# Side chains at the interface of a minibinder and HPr

The surface covered by the binder was largely helical, with exposed hydrophobic side chains bordered by polar and charged ones. It belonged to the phosphocarrier protein HPr from Entomospira, and the binder was a miniprotein of 70 residues. All structures and binding effects described here were computed predictions, not experimental measurements.

Target sequence, possibly one domain of the protein: MISKTITITSPIGLHSRLAAGFVEQAKRFHSEIKMQRGEIFCNAKEFLKVLKLSVTQDSQVTLWVEGDDEEDALAQLSHYLETLTDQEIPMLDDDEAALLLQNAKKS

Starting binder: SAAMAAANRRGDTPEGRRLIEDALRDLREESRRRGIPPERFRAFVELVEDLLREGLVASAFDVIQIFLNQ

The predicted pose of the binder on its target:
Amino acid sequence: MISKTITITSPIGLHSRLAAGFVEQAKRFHSEIKMQRGEIFCNAKEFLKVLKLSVTQDSQVTLWVEGDDEEDALAQLSHYLETLTDQEIPMLDDDEAALLLQNAKKS
Amino acid sequence: SAAMAAANRRGDTPEGRRLIEDALRDLREESRRRGIPPERFRAFVELVEDLLREGLVASAFDVIQIFLNQ
Repeated sequence: MISKTITITSPIGLHSRLAAGFVEQAKRFHSEIKMQRGEIFCNAKEFLKVLKLSVTQDSQVTLWVEGDDEEDALAQLSHYLETLTDQEIPMLDDDEAALLLQNAKKS
Repeated sequence: SAAMAAANRRGDTPEGRRLIEDALRDLREESRRRGIPPERFRAFVELVEDLLREGLVASAFDVIQIFLNQ
């Protein structure tokens, strides 16, 4: 088992689209991968649990990896977290999504 | 613009759509435990499915995150 701690510098943190991309990449490895923020751990291959970590700018995240491909997994996944970009800006803000949820009920 | 359309279609892959489907299934149980009205959960699911039918996968991810944060 190996681990690395990454400080998230992206202004939008690990937002939904970025979390989905991370999880998709994590699923490509055979290793077991856990993501930790503070005292909370989750399986890094489970999208909703990664979202529930609420990883924001300046969060410290620790990846814990164990398996046959653990070194490659840790290297690629930590690189992903270290190089998050704002090119994946959210398409909807909170007010727009709330309005869409309200309007879907009327149809 | 082409950039906005491309951005919204990112994640429009079998894997991305599967992540969304798995999320909806897991959120049904969590929504029930939190006491979220079934009507509100149903409206959320219908919205996500509408976005997927229109190819607006990035928007679907955003709606999921906002629902989860409530």

In the starting model, binder helices 2 and 4 lay against the target's Ala20, Phe47, Leu48 and Leu51, while helix 3 reached its Leu100 and Leu101. In each trial, a script made a pair of replacements in the incumbent, the best binder so far.

## Helices 2 and 4 along the hydrophobic patch

In trial 1, Asp26Glu with Gln65Glu probably improved binding, according to the model. Binder Asp26 had only grazed the target's Leu48, whereas glutamate, longer by a methylene, packed against it. Glu65 kept the glutamine's packing on target Ser16 and Leu51 and its hydrogen bond to the Ser16 backbone, but lost the bond to that serine's side chain. Binder Glu30 also lost its salt bridge to target Lys52. The added reach at position 26 may have outweighed these losses, and both replacements were carried forward.

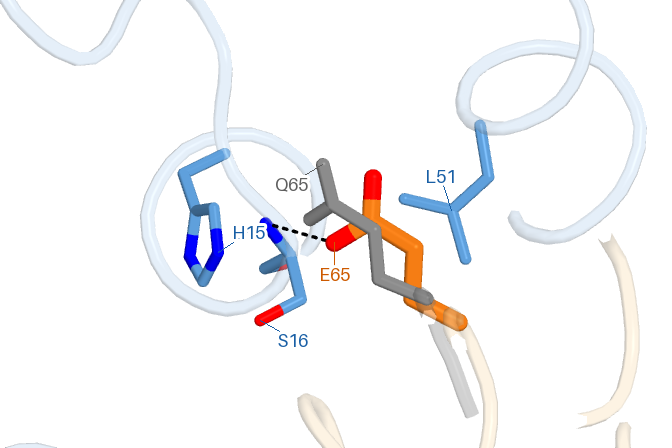
Gln65Glu beside target His15, Ser16 and Leu51, with the old side chain gray, the new one orange and the target's residues blue. In every panel, a dashed line is a polar contact in that particular model; some don't hold up in repeat predictions, and the text doesn't count them.

With Arg10Gln and Leu68Trp in trial 2, the binder was predicted to bind less readily. Its loop residue 10 traded a glancing contact with target Arg17 for equally faint ones with Gly21 and Glu88. Trp68 kept the leucine's contacts with target Leu51 and Lys52, packed on Leu48 as well, and hydrogen-bonded to that residue's backbone. The added contacts did not explain the decline.

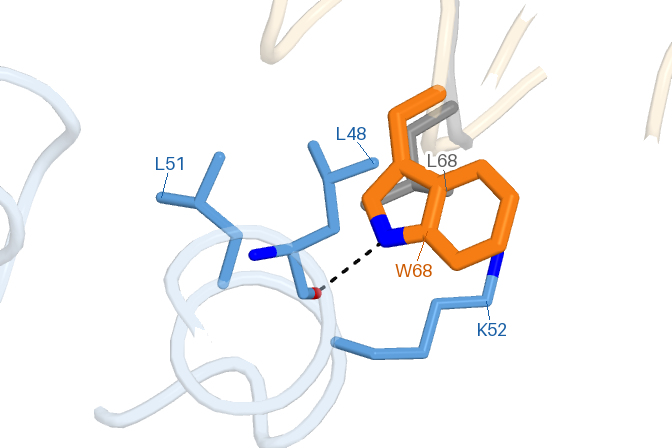
Leu68Trp beside target Leu48, Leu51 and Lys52.

Relative to the incumbent, Ala23Phe and Phe44Met in trial 3 made the predicted interaction much weaker. Binder Ala23 had rested against target Phe47 and Leu48, and binder Phe44 against Leu101. The variant could not be placed reliably, so its contacts were unknown. A ring may have been too bulky for a space that suited a methyl group, although the change at position 44 could also have contributed.

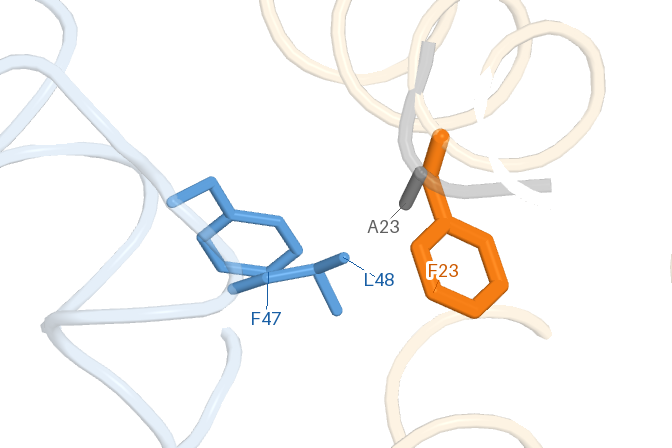
Ala23Phe beside target Phe47 and Leu48.

Trial 4's variant, Gly16Asn with Ala23Gly, was predicted to be strongly affinity-lowering, and it too gave no trustworthy complex. The backbone of binder Gly16 had hydrogen-bonded to target Glu24, a close approach that an added side chain might obstruct. Glycine at position 23 removed the methyl facing target Phe47 and Leu48, and it also tends to destabilize helices.

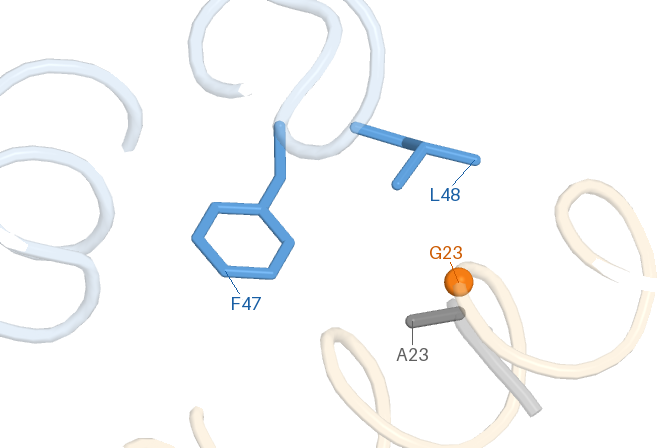
Ala23Gly beside target Phe47 and Leu48.

In trial 5, Glu26Arg with Leu68Val probably impaired binding in the model. Arg26 still lay against target Leu48, and Val68 against Leu51 and Lys52, so the contacts offered little explanation. Arginine may have been unwelcome near the target's lysines, or the shorter valine may have filled its site less well.

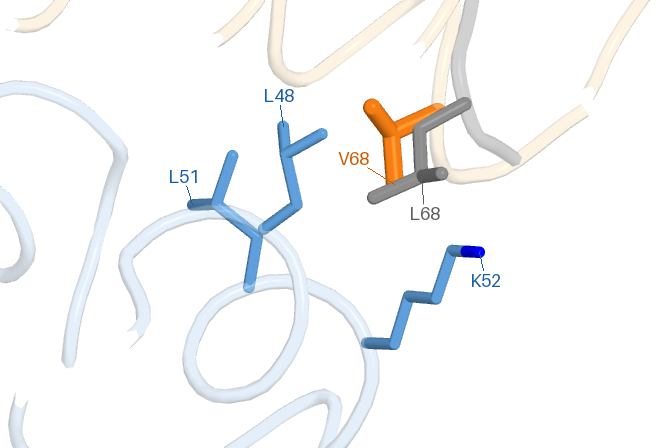
Leu68Val beside target Leu48, Leu51 and Lys52.

## The polar contacts around target Ser16

Given Glu15Lys and Asp62His in trial 6, the binder was expected to bind far less readily, and no dependable arrangement emerged. Binder Glu15 had packed on target Glu24, while Asp62 had hydrogen-bonded to target Ser16 and the backbone of Leu92. A compact carboxylate accepts such bonds well, and a larger, mostly neutral imidazole may have been unable to reproduce them.

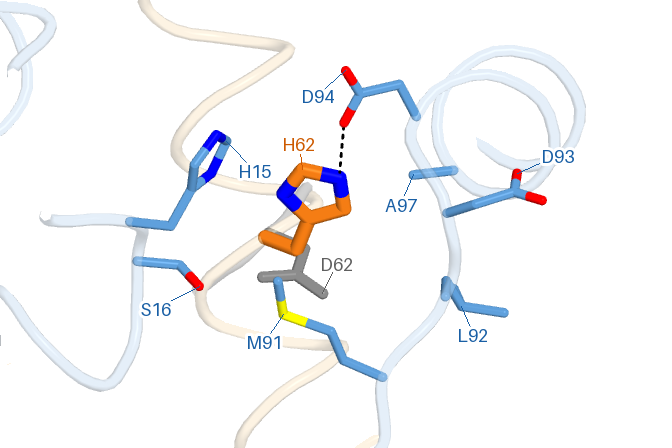
Asp62His near target His15, Ser16, Met91 and Leu92.

Compared with the incumbent, Asp62Val and Ile64Lys in trial 7 greatly weakened the computed interaction, leaving the binder's position uncertain. Valine had no side-chain atoms able to take over the aspartate's hydrogen bonds. Binder Ile64 had only brushed target Phe47 and Leu48, but lysine put a charge near those nonpolar groups. Either change could have been costly.

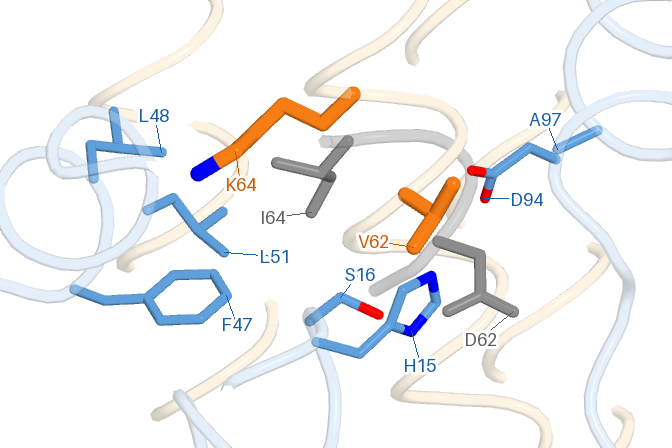
Asp62Val and Ile64Lys laid onto the earlier design's pose, near target Ser16, Phe47, Leu48 and Leu51.

## The face opposite target Phe47, Leu48 and Leu51

The variant in trial 8, Arg9Lys with Ala23Glu, was classed as sharply affinity-lowering by the prediction and had no reliable placement. Binder Arg9 had made no lasting contact with the target, and lysine preserved its charge. Suspicion therefore fell on Glu23, which put a carboxylate where a methyl had met target Phe47 and Leu48.

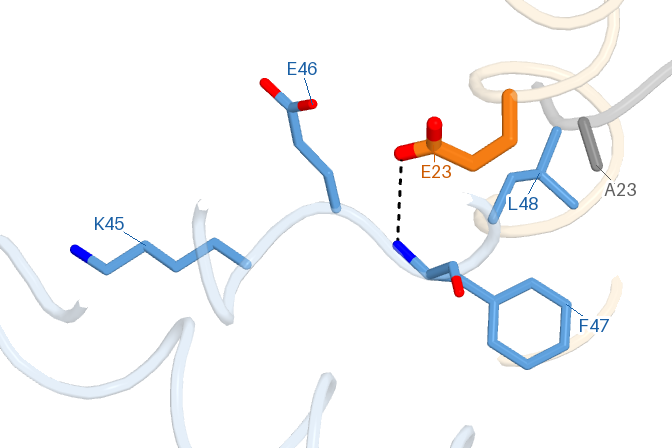
Ala23Glu near target Lys45, Glu46, Phe47 and Leu48.

In trial 9, Ala7Gly with Ala23Glu probably impaired binding severely, and the model again settled on no convincing complex. Binder Ala7 had scarcely reached target Arg17. Every variant that enlarged, removed or charged the side chain at position 23 had fared badly, suggesting a snug nonpolar site, although none had changed that position alone.

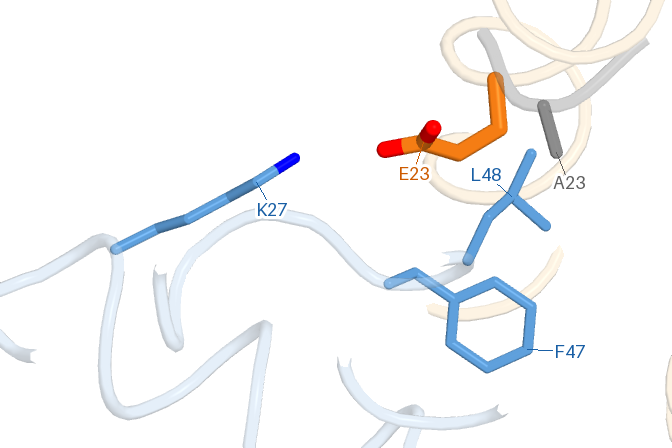
Ala23Glu near target Lys27, Phe47 and Leu48.

Carrying Asp22Gly and Leu68Phe in trial 10, the binder was predicted to engage the target much less readily, with no well-defined binding mode. Binder Asp22 had lacked a stable target contact, but glycine could have loosened helix 2. Phenylalanine may have fitted target Leu51 and Lys52 less well than leucine had, though bulk alone was an unlikely cause, since the larger tryptophan had been accommodated.

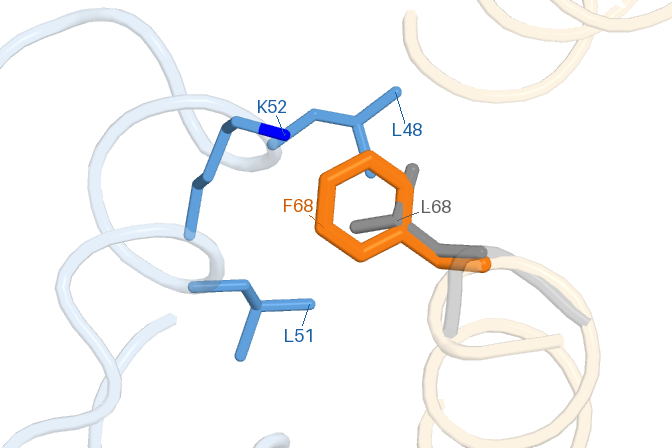
Leu68Phe beside target Leu48, Leu51 and Lys52.

Against the incumbent, Glu15Pro and Glu65His in trial 11 made the modelled interaction weaker. Pro15 still packed on target Glu24. His65 kept contact with target Ser16 and Leu51 and added His15, but lacked the glutamate's hydrogen bond to the Ser16 backbone. That loss may have mattered more than the return of the salt bridge between binder Glu30 and target Lys52.

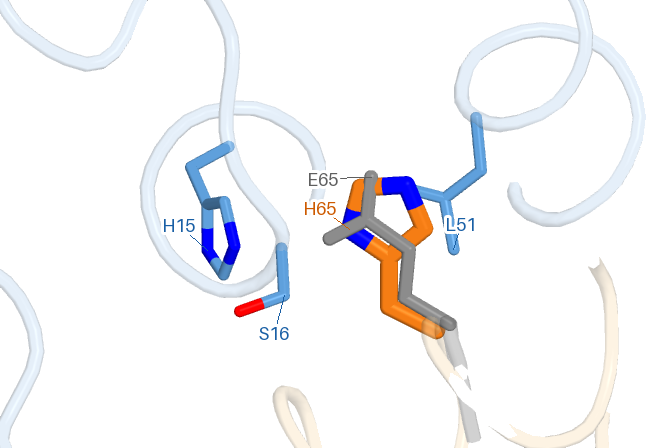
Glu65His beside target His15, Ser16 and Leu51.

## Helices 2 and 3 and the edges of the site

Trial 12's variant, Leu19Ile with Leu47Gln, was predicted to be strongly affinity-enhancing. Binder Leu19 had packed on target Ala20, Glu24 and Lys27. Isoleucine, branched nearer the backbone, gave up Ala20 and reached the hydrophobic Val23 and Phe47. Binder Gln47 kept the leucine's contact with target Leu100 but left Leu101.

The whole binder also shifted. Its Asn8 gained a hydrogen bond to target Arg17, its Asp62 packed on that arginine, and its Glu30 paired with Lys52, while binder Phe44, Ser59 and Ile66 lost contact with target Leu101, Leu92 and Asp94, respectively. The benefit may have come from this new seating as much as from local packing. Both replacements entered the incumbent.

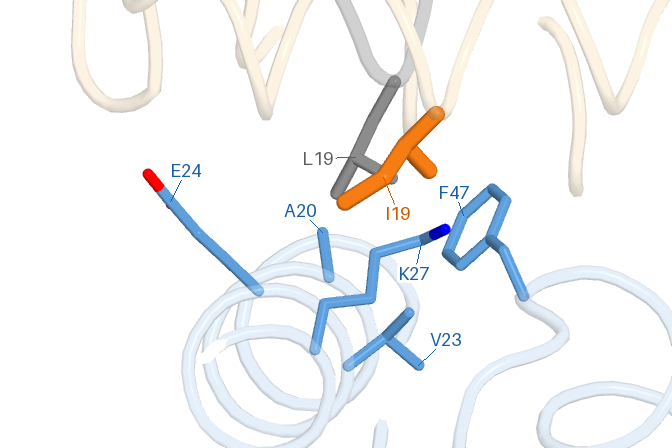
Leu19Ile among target Ala20, Val23, Glu24, Lys27 and Phe47.

In trial 13, Glu15Gln with Ile19Val probably did great harm to binding, as modelled. Neutral Gln15 lost the glutamate's packing and salt bridge with target Lys27, and the shorter Val19 no longer reached Val23. Binder Asp22 paired with Lys27 instead, but the Glu30 salt bridge disappeared, as did the hydrogen bonds from binder Asn8 and the Ala7 backbone to target Arg17. Small local changes seemed to have disturbed distant contacts.

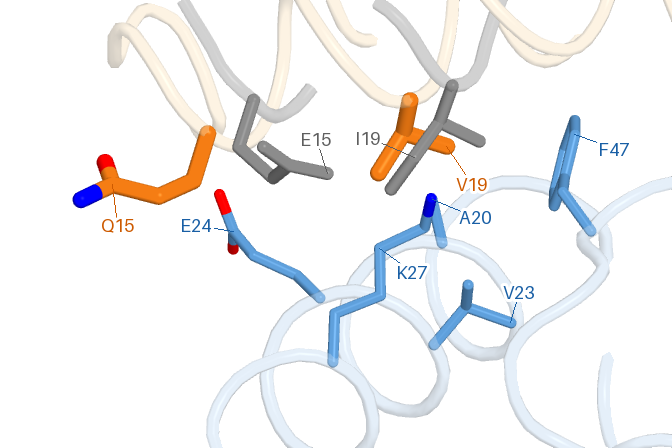
Ile19Val and Glu15Gln near target Val23, Glu24, Lys27 and Phe47.

With Glu15Phe and Glu26Asp in trial 14, the binder was computed to bind far less readily. Phe15 lay against target Glu24, Lys27 and Arg28 but could form no salt bridge. Glu26 had packed on target Leu48 and paired with Lys49, despite the like charge of nearby Glu46, whereas aspartate only skimmed Leu48. Helix 1 again lost its hydrogen bonds to target Arg17. Broader packing apparently could not make up for the missing polar contacts.

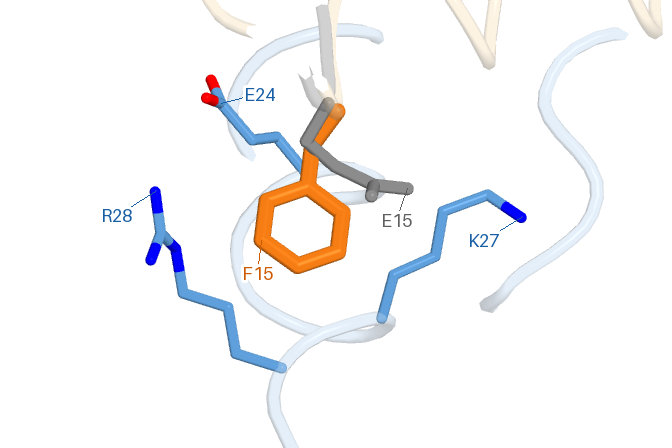
Glu15Phe beside target Glu24, Lys27 and Arg28.

Relative to the incumbent, Ala7Trp and Gln47Leu in trial 15 left the predicted interaction much weaker. Binder Ala7 had packed on target Pro90 and bonded through its backbone to Arg17. The bulky tryptophan met target Ile89 instead, and binder Asn8 also let go of Arg17. Leu47 extended the glutamine's contact with target Leu100 to Leu101 and Ala104, but the variant was worse despite this extra packing.

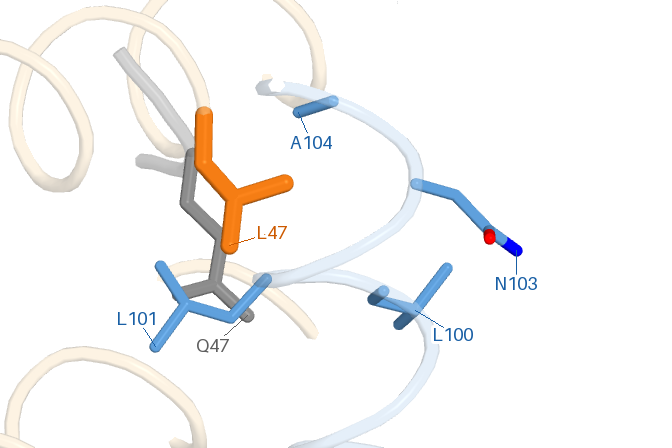
Gln47Leu near target Leu100, Leu101, Asn103 and Ala104.

The variant in trial 16, Glu30Lys with Ile64Phe, was modelled as heavily affinity-lowering and could not be positioned with confidence. Binder Glu30 had formed a salt bridge with target Lys52, which a lysine would be expected to repel. Binder Ile64 had packed on target Phe47, where a rigid ring might have caused crowding.

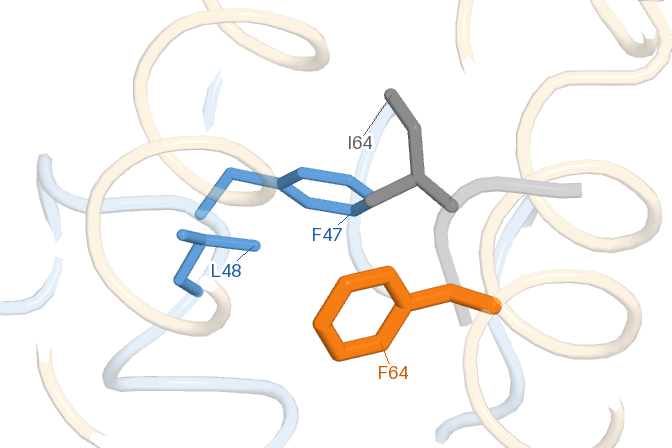
Ile64Phe laid onto the earlier design's pose, beside target Phe47 and Leu48.

## Target Arg17 and the helix bearing Leu100

In trial 17, Leu56Val with Asp62Ala probably impaired binding greatly, by the model's estimate. Neither residue at binder position 56 held a steady target contact. Asp62 had hydrogen-bonded to target Ser16 and formed a salt bridge with Arg17, whereas alanine merely packed on Leu92. Helix 1 lost its hydrogen bonds to Arg17, and binder Arg10 came close to that like charge. As with histidine and valine, the missing carboxylate was a plausible cause.

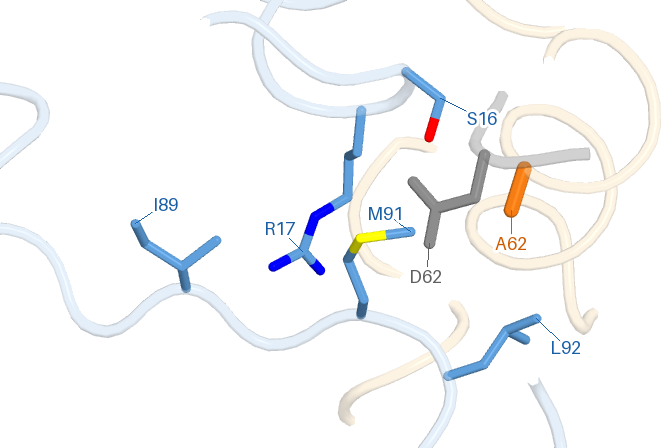
Asp62Ala near target Ser16, Arg17, Met91 and Leu92.

Bearing Glu26Asp and Gln47Leu in trial 18, the binder was expected to bind much less readily. Asp26 again lost the salt bridge to target Lys49 and most of the contact with Leu48. Leu47 spread from target Leu100 onto Leu101 and Ala104, while binder Ala7 and Asn8 lost their bonds to Arg17. Both replacements undid earlier changes, and their costs could not be separated.

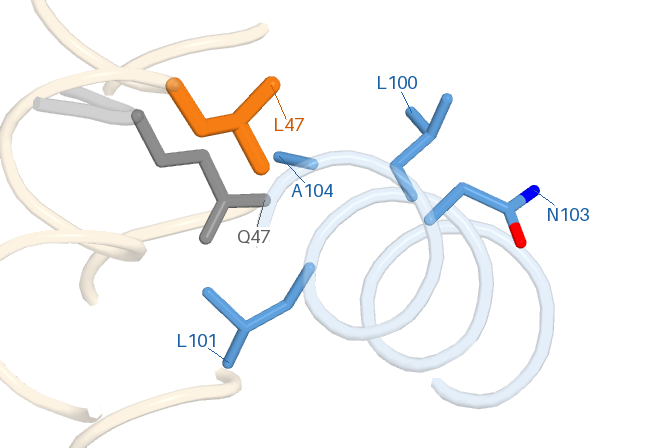
Gln47Leu beside target Leu100, Leu101 and Ala104.

Compared with the incumbent, Met4Glu and Gln47Leu in trial 19 made the computed interaction weaker. Binder Met4 had packed on target Pro90, while glutamate found no steady partner. Leu47 once more added target Leu101 and Ala104. The binder's backbone hydrogen bond to target Arg17 passed from Ala7 to Ala58, and Glu65 lost contact with target His15. Leucine's wider packing may have favored a poorer seating, though it was never tested alone.

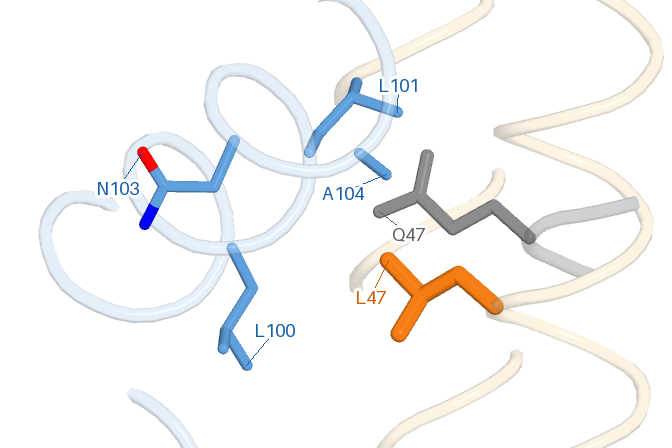
Gln47Leu with target Leu100, Leu101, Asn103 and Ala104.

## The interface as a whole

The best design overall came from trial 12 and carried Leu19Ile, Asp26Glu, Leu47Gln and Gln65Glu. Its interface was modelled with confidence, and it was predicted to bind far better than the starting design.

Final binder: SAAMAAANRRGDTPEGRRIIEDALRELREESRRRGIPPERFRAFVEQVEDLLREGLVASAFDVIEIFLNQ

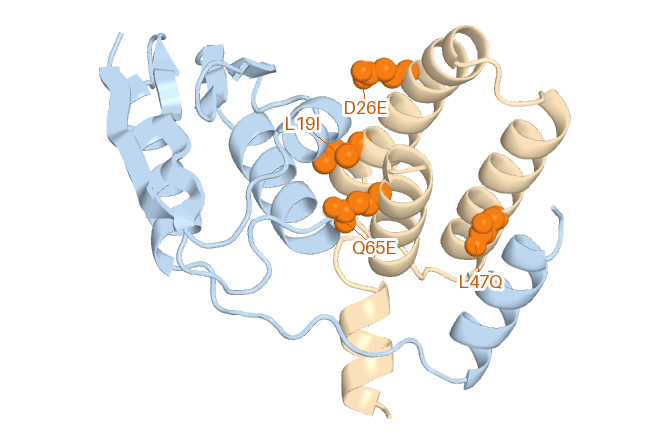
The whole final complex, with the target pale blue, the binder pale orange and the side chains that differ from the start shown as orange spheres.

Because replacements came in pairs, the preferences at single positions remained inferences. Over the target's Val23, Phe47, Leu48 and Leu51, the predictions favored closely fitting nonpolar side chains: binder Ile19, Ala23, Ile64 and Leu68, alongside the unaltered Leu27 and Phe61. Around this patch they favored carboxylates of suitable length, with binder Glu15 facing target Lys27, Glu26 facing Lys49, Glu30 facing Lys52, Asp62 facing Ser16 and Arg17, and Glu65 facing Ser16. They also favored a small Ala7 and a polar Asn8 beside target Arg17, and glutamine at binder position 47 beside target Leu100.

The predictions argued against departing from alanine at binder position 23, shortening the side chains at 19 or 26, and removing or reversing the acidic charges. They also gave no support to adding aromatic or other hydrophobic bulk simply to touch more of the target.